# Designing a minibinder for ribonuclease VapC

Target, bacterial ribonuclease VapC: MSPVLLDTGPLVALVVGTDARHGWAIDQLKSMAPPLITCEAVIAEACFLLKREKLDPTEVIRLARAGLFEVRFDFGREAAVLQELMTRYRDQPMSFADACLVRLAELHPQSSVWTLDRDFKIYRRNRRSSIPLISPFD

Starting binder: MNEEQKEKIRYEFWQSAIVPKLDGDEEDIAISMLSFLINLLKTSDEDYTLEDLKEKYREKVKKEQ

Co-folded model of the target and the binder:
Amino acid sequence: MSPVLLDTGPLVALVVGTDARHGWAIDQLKSMAPPLITCEAVIAEACFLLKREKLDPTEVIRLARAGLFEVRFDFGREAAVLQELMTRYRDQPMSFADACLVRLAELHPQSSVWTLDRDFKIYRRNRRSSIPLISPFD
Amino acid sequence: MNEEQKEKIRYEFWQSAIVPKLDGDEEDIAISMLSFLINLLKTSDEDYTLEDLKEKYREKVKKEQ
Repeated sequence: MSPVLLDTGPLVALVVGTDARHGWAIDQLKSMAPPLITCEAVIAEACFLLKREKLDPTEVIRLARAGLFEVRFDFGREAAVLQELMTRYRDQPMSFADACLVRLAELHPQSSVWTLDRDFKIYRRNRRSSIPLISPFD
Repeated sequence: MNEEQKEKIRYEFWQSAIVPKLDGDEEDIAISMLSFLINLLKTSDEDYTLEDLKEKYREKVKKEQ
């Protein structure tokens, strides 16, 4: 199975049973092979969003401990590439988490990004290649 | 088992044992099974069959009751 790179949107949808995308996220997950791959930036965003909605952010940590996803990103090793990516896309709404996921897509050439964010259609891996997506807008 | 074999059996257990729990809206059980699987394969290099894994999970559940 191809590696799946987990973005904030689907992660929140998985955690929050009342999320409008929860059923969709569970259905997509059935065709995947955990662990999914992500970065701390995505975890931080998910925890922030849960707390903002007065939900329990430790549920994100519970899923990580259960092996649903793993962090496979080293900020220190990738900082120079992240700076280049964020500079290249400075006129786009690229978040830090988005930049980390684009870099993960470069590090895992057989992967797909699981996202609800249409902006991933704009981003390129290795400067020129489209990023394969798992998304509801295909 | 080497890492390739672990990947294969992890996928087989996910598809045959865990996904049916997601189909049945038993998400808590699905997460329990995933945690069992990941922890077992991380701490052991023994050669497990799919049926071995299913039996070990059933034994774990019995002990917790």

However plausible they seem, all structures and binding effects here are computed predictions, not measurements.

## The patch around target P34 and A66

Q: Binder L34, in helix 2, rests against target P34, A66, G67 and L68. Is the binder predicted to bind better with L34R?

A: No, much worse, and no reliable complex emerges. A long, charged arginine probably fits poorly in this nonpolar patch. The starting binder remains the current lead, on which each design is built until another outperforms it.

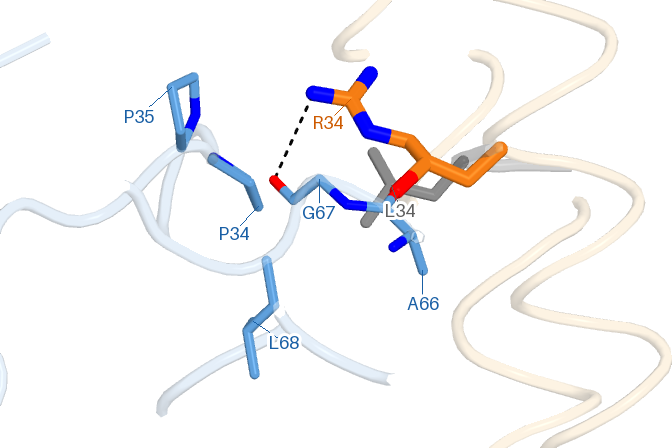
Binder L34R beside target P34, P35, A66, G67 and L68, with the old side chain gray, the new one orange and target residues blue. In every panel, a dashed line is a polar contact in that particular model; the text follows the consensus of the predictions, so the two can differ.

Q: L34I replaces the same leucine on the same patch. Is this variant a weaker or stronger predicted partner?

A: Far weaker, it appears, again without a dependable placement. Isoleucine is just as nonpolar but branches closer to the backbone, which suggests that leucine's shape matters.

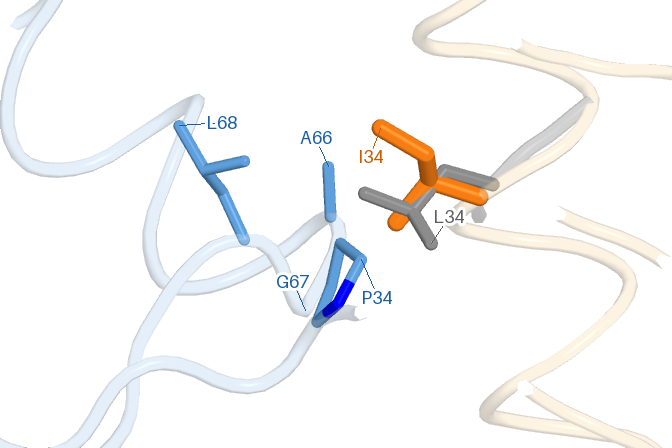
Binder L34I beside target P34, A66, G67 and L68.

## The binder's loop and helices

Q: Binder D25 lies in the loop between helices 1 and 2, without lasting target contact. Is D25G bad news for predicted binding?

A: No, it's good news, and this design becomes the current lead. G25 makes no steady contact either, so contacts don't explain the gain. Glycine may let the loop turn more easily.

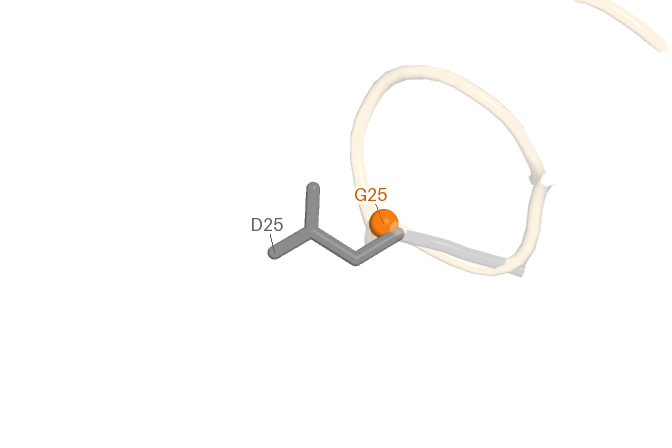
Binder D25G, with no target residue near enough to draw.

Q: In binder helix 1, W14 lies against target L29 and P34 and hydrogen-bonds to the target's M32 backbone. Binder Q15 bonds to the backbone of target K30, and binder D23 forms a salt bridge with its side chain. In helix 2, binder D28 grazes target R62. What does W14V+Q15V+D23K+D28Q do to modelled binding?

A: It weakens it greatly, leaving no credible binding mode. Losing the large tryptophan ring and putting a positive charge near target K30 are both plausible causes, but neither is tested alone.

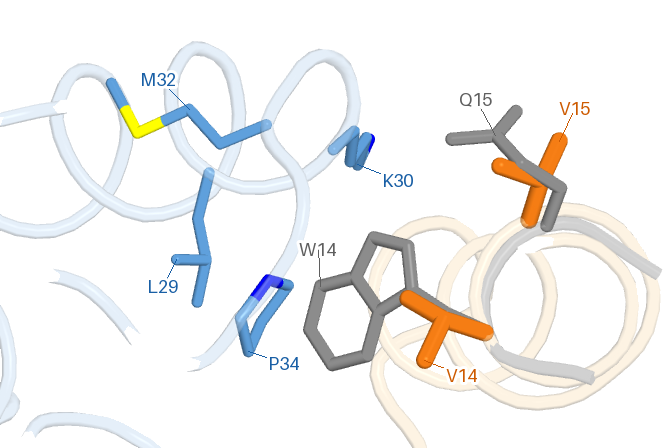
Binder W14V and Q15V, overlaid on the earlier design's pose, beside target L29, K30, M32 and P34.

Q: Binder K56, in helix 3, has no steady contact with the target. Up, down, or flat: predicted binding after K56L?

A: Down. L56 also stays clear of the target, so contacts offer no explanation. Trading a charge for a greasy side chain may suit the binder's own fold less well.

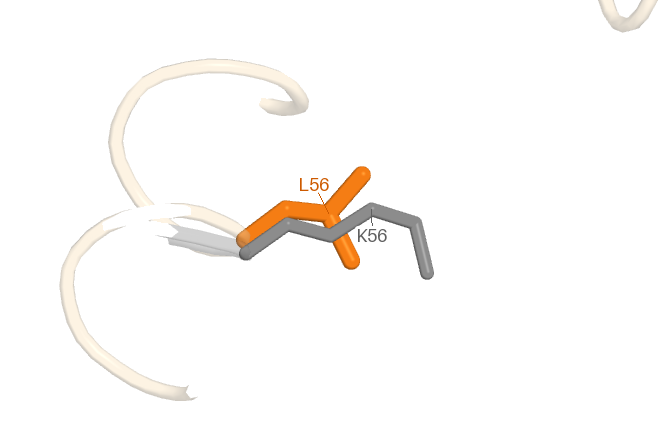
Binder K56L, with no target residue near enough to draw.

Q: Binder Q15 bonds to the target's K30 backbone, and binder L22 leans on target I26 and K30. Binder E27 bonds to target H22 and touches target I26, while binder L34 covers target A66, G67 and L68. Going by the predictions, should Q15N+L22E+E27Q+L34I be avoided?

A: Yes, predicted binding drops steeply, and the complex cannot be placed with confidence. L34I is already very damaging alone, so this design says little about the other three substitutions.

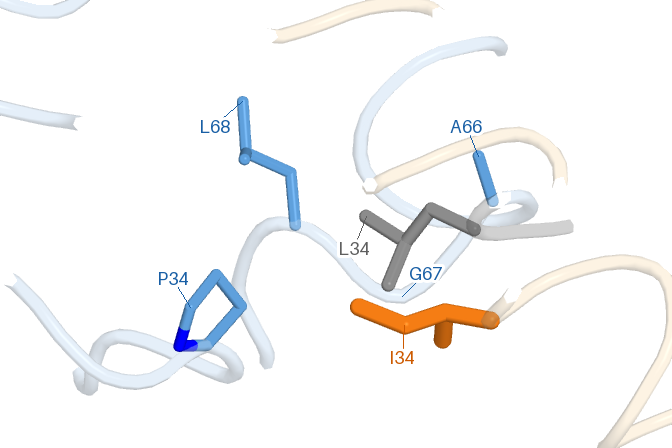
Binder L34I, overlaid on the earlier design's pose, beside target P34, A66, G67 and L68.

## The target helices bearing I26 and L63

Q: Binder V19 touches target K30, and binder L22 touches target I26 and K30. Binder E27 meets target H22 and I26, and binder I31 sits on target L63. Is binding predicted to improve with V19T+L22M+E27D+I31L?

A: No, it is much worse. T19 and M22 keep their partners and L31 adds target A66, but D27 loses steady contact, and binder D23 stops packing against target K30. New contacts from binder E7 to target M1 and binder S35 to the target's A66 backbone do not compensate. The shorter aspartate may contribute, though the four substitutions cannot be separated here.

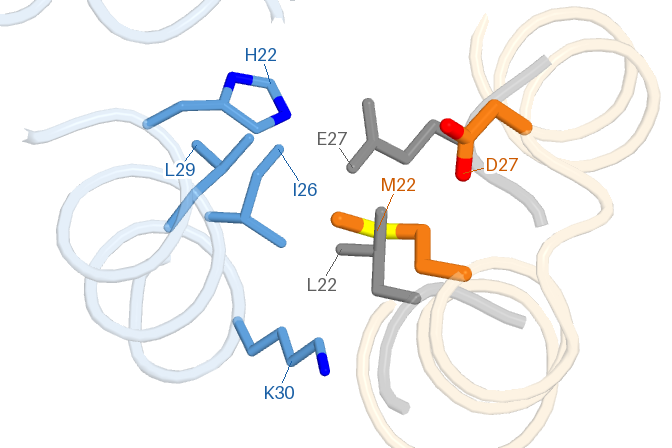
Binder L22M and E27D beside target H22, I26, L29 and K30.

Q: Binder I31 sits on target L63, while binder G24 (helix 1), L37 (helix 2) and L53 (helix 3) make no steady target contact. Is G24I+I31V+L37I+L53V a weaker or stronger partner in the model?

A: Stronger, it appears, and all four carry forward into the current lead. V31 still touches target L63, and the other three stay off the interface. Binder D28 gains a salt bridge to target R62 and binder S35 a backbone hydrogen bond to target A66, while binder D23 loses its packing on target K30. Helix 2 may settle more favorably, but no single substitution can take the credit.

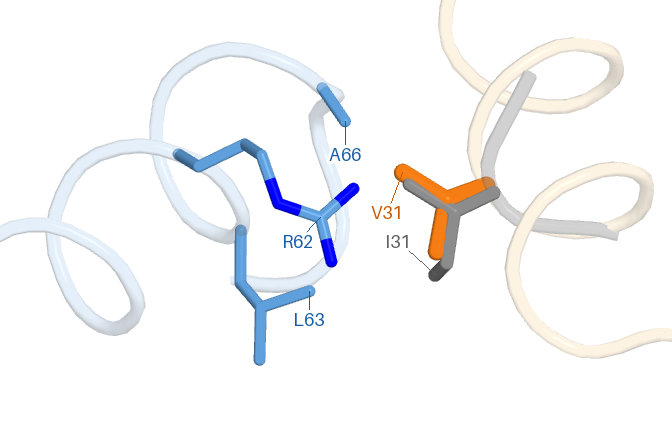
Binder I31V beside target R62, L63 and A66.

Q: Binder E27, in helix 2, hydrogen-bonds to target H22 and lies against target I26. Is E27D alone bad news for computed binding?

A: Yes, it's bad news. D27 only brushes those two residues, and binder L22 loses touch with target I26. The charge is unchanged, so glutamate's extra carbon of reach is the likely difference.

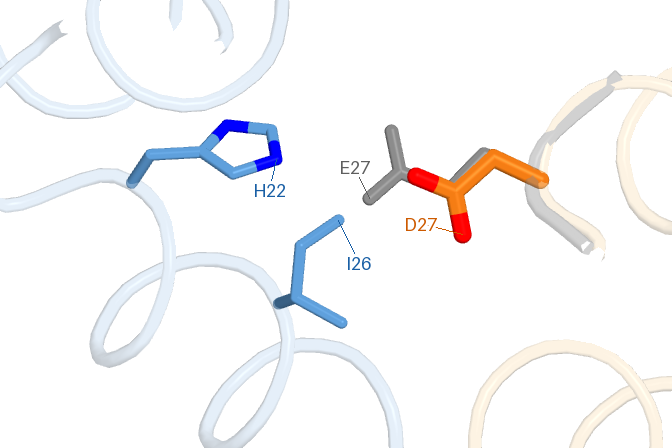
Binder E27D beside target H22 and I26.

Q: Binder E7 grazes target M1, and binder Q15 bonds to the target's K30 backbone. Binder V31 touches target L63, and binder S35 lies against target A66 with a bond between their backbones. What does E7V+Q15K+V31M+S35V do to predicted binding?

A: It weakens it. V7 and K15 make no steady contact, while M31 and V35 keep their partners, minus the backbone bond. Binder E27 gains packing on target H22, but binder D28 loses its bridge to target R62 and binder L34 leaves target P34. The cost may be spread over several of these losses.

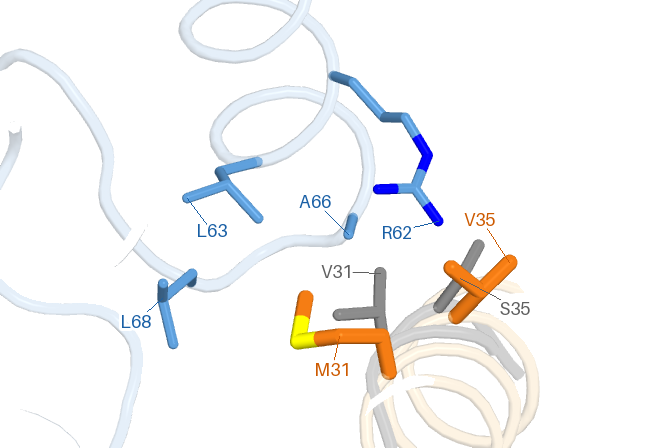
Binder V31M and S35V beside target R62, L63, A66 and L68.

## Binder helix 1 along target I26 to P35

Q: Binder R10 hydrogen-bonds to the backbone of target P34. Up, down, or flat: computed binding after R10E?

A: Down. E10 finds no lasting partner. Arginine can donate a hydrogen bond to a backbone carbonyl, whereas a negative glutamate cannot and is probably unwelcome beside one.

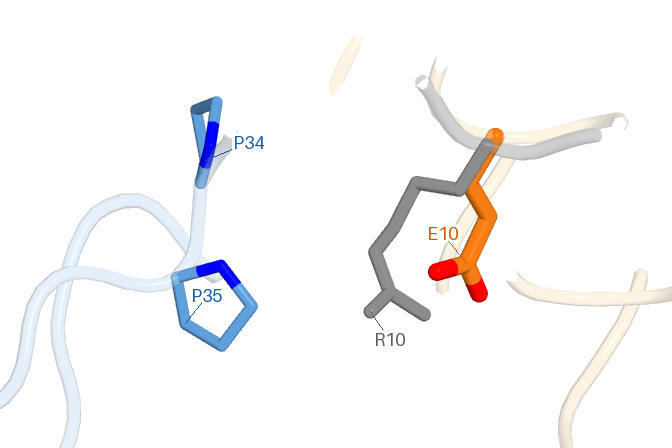
Binder R10E beside target P34 and P35.

Q: Binder L22, late in helix 1, leans on target I26 and K30. Do the predictions argue for avoiding L22V?

A: Yes, modelled binding falls sharply. V22 touches only target K30, and binder E27 also loses its packing on target I26. Valine seems too short to complete the nonpolar cluster around that isoleucine.

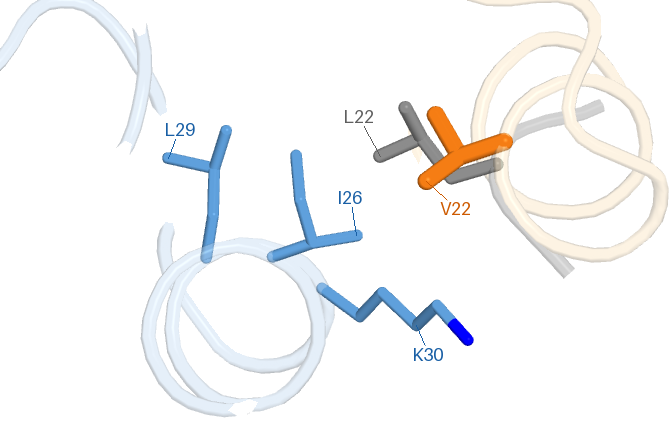
Binder L22V beside target I26, L29 and K30.

Q: L22G replaces that same leucine against target I26 and K30. Is the binder expected to bind better?

A: No, far worse, with no trustworthy docked structure. Glycine offers no side chain to cover target I26 and may also loosen the helix.

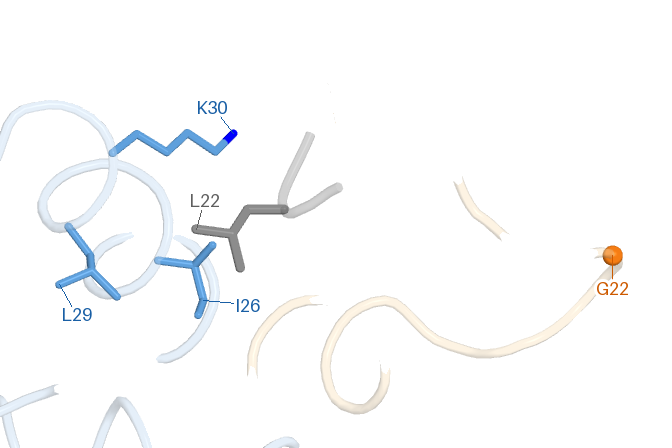
Binder L22G, overlaid on the earlier design's pose, beside target I26, L29 and K30.

## The rim near target A66, A33 and K30

Q: Binder I38, in helix 2, only skims target A66 and G67. Is the I38T variant a weaker or stronger predicted partner?

A: Stronger, it appears, and it becomes the current lead. T38 settles against both residues and hydrogen-bonds to the target's A66 backbone. Threonine keeps a branched shape while adding a hydroxyl, which probably suits this exposed backbone. The gain comes despite lost hydrogen bonds from binder R10 to target P34 and binder S35 to target A66, so neither seems essential.

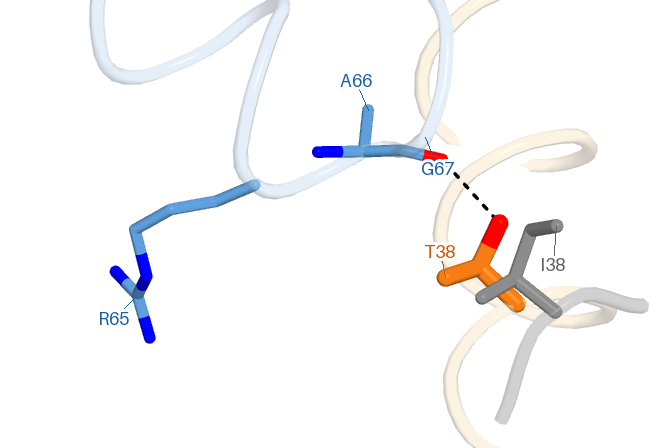
Binder I38T beside target R65, A66 and G67.

Q: Binder Y11 lies on target M1 and A33, and binder L22 on target I26 and K30. Binder E27 engages target H22 and I26, and binder L34 fills the target's P34, A66, G67 and L68 patch. Is Y11V+L22Q+E27V+L34F bad news for modelled binding?

A: Yes, very bad news, and no convincing complex forms. Positions 22, 27 and 34 are each sensitive to other single substitutions, so any of them could be responsible.

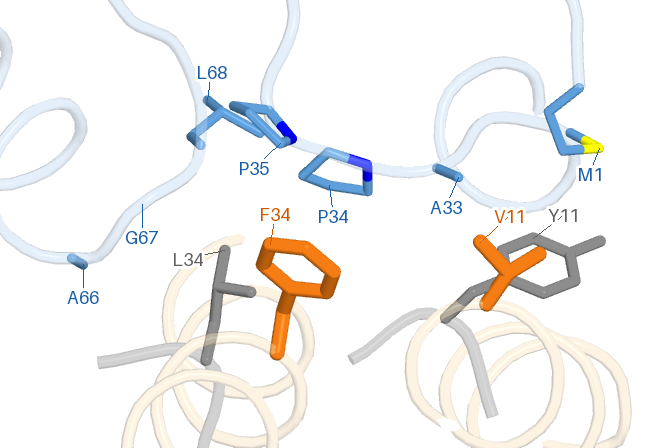
Binder L34F and Y11V beside target M1, A33, P34, P35, A66, G67 and L68.

Q: Binder V19, in helix 1, rests on target K30. What does V19K do to expected binding?

A: It weakens it. K19 keeps the contact and bonds to the target's K30 backbone, but binder Q15 loses its own bond there. The new lysine may merely displace a partner while bringing two positive charges together.

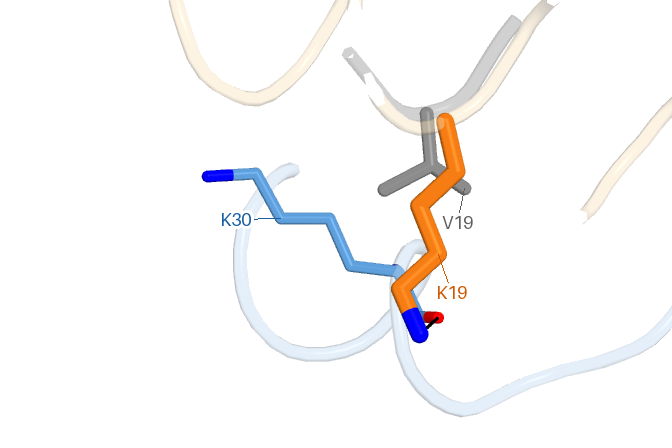
Binder V19K beside target K30.

Q: Binder S35, in helix 2, touches target A66. Up, down, or flat: predicted binding after S35E?

A: Flat, so the current lead stays. E35 still touches target A66, and binder R10 picks up contact with target P35. The position seems open enough to accommodate a longer, charged side chain.

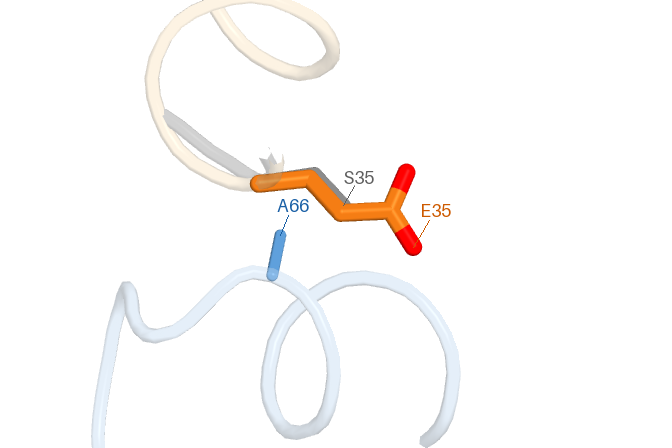
Binder S35E beside target A66.

Q: Binder Y11 lies on target M1 and A33, and binder T38 touches target A66 and G67, bonding to the former's backbone. Binder G25 (loop) and D52 (helix 3) have no steady target contacts. On predicted binding, should Y11A+G25D+T38Y+D52E be avoided?

A: Not necessarily; it's neutral in the model and is not carried forward. A11 barely reaches target A33, and D25 and E52 stay off the interface. Y38 keeps both neighbors but hydrogen-bonds to target E70 instead. Binder S35 and N39 gain bonds to the backbone of target A66 and R65, respectively. Gains and losses may cancel.

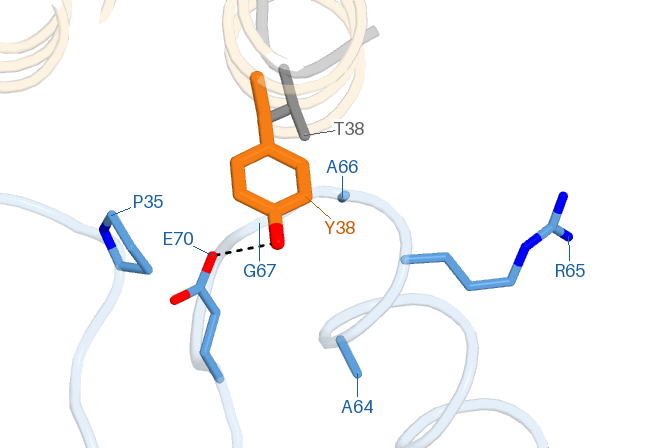
Binder T38Y beside target P35, A64, R65, A66, G67 and E70.

## What the target wants from a binder

The best design overall carries G24I+D25G+I31V+L37I+I38T+L53V. It is predicted to bind far better than the starting binder, with a confidently modelled interface.

Final binder: MNEEQKEKIRYEFWQSAIVPKLDIGEEDIAVSMLSFITNLLKTSDEDYTLEDVKEKYREKVKKEQ

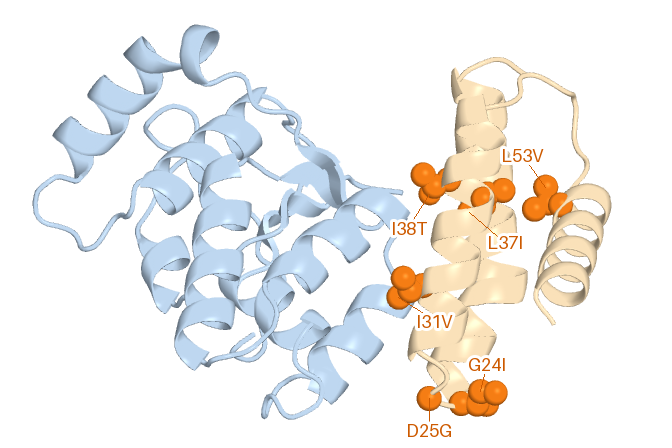
The final complex, with the target pale blue, the binder pale orange and side chains that differ from the start shown as orange spheres.

The predictions favor two leucine anchors: binder L34 on target P34, A66, G67 and L68, and binder L22 on target I26 and K30. Around them, they favor a glutamate at binder position 27 long enough to reach target H22, a threonine at 38 to bond with the target's A66 backbone, and an uncharged valine at 19 beside target K30. Away from the interface, glycine is preferred to aspartate at 25.

The best model also keeps binder W14 on target L29 and P34, binder Y11 on target M1 and A33, binder V31 on target L63, and binder Q15 and D23 as polar partners for target K30. These positions change only in combinations, so their individual needs are less certain. Binder position 35 accepts serine or glutamate.

The predictions argue most strongly against shrinking binder L22 or giving binder position 34 a charge or a different branching pattern. They also disfavor aspartate at 27, lysine at 19, glutamate at 10 and leucine at 56.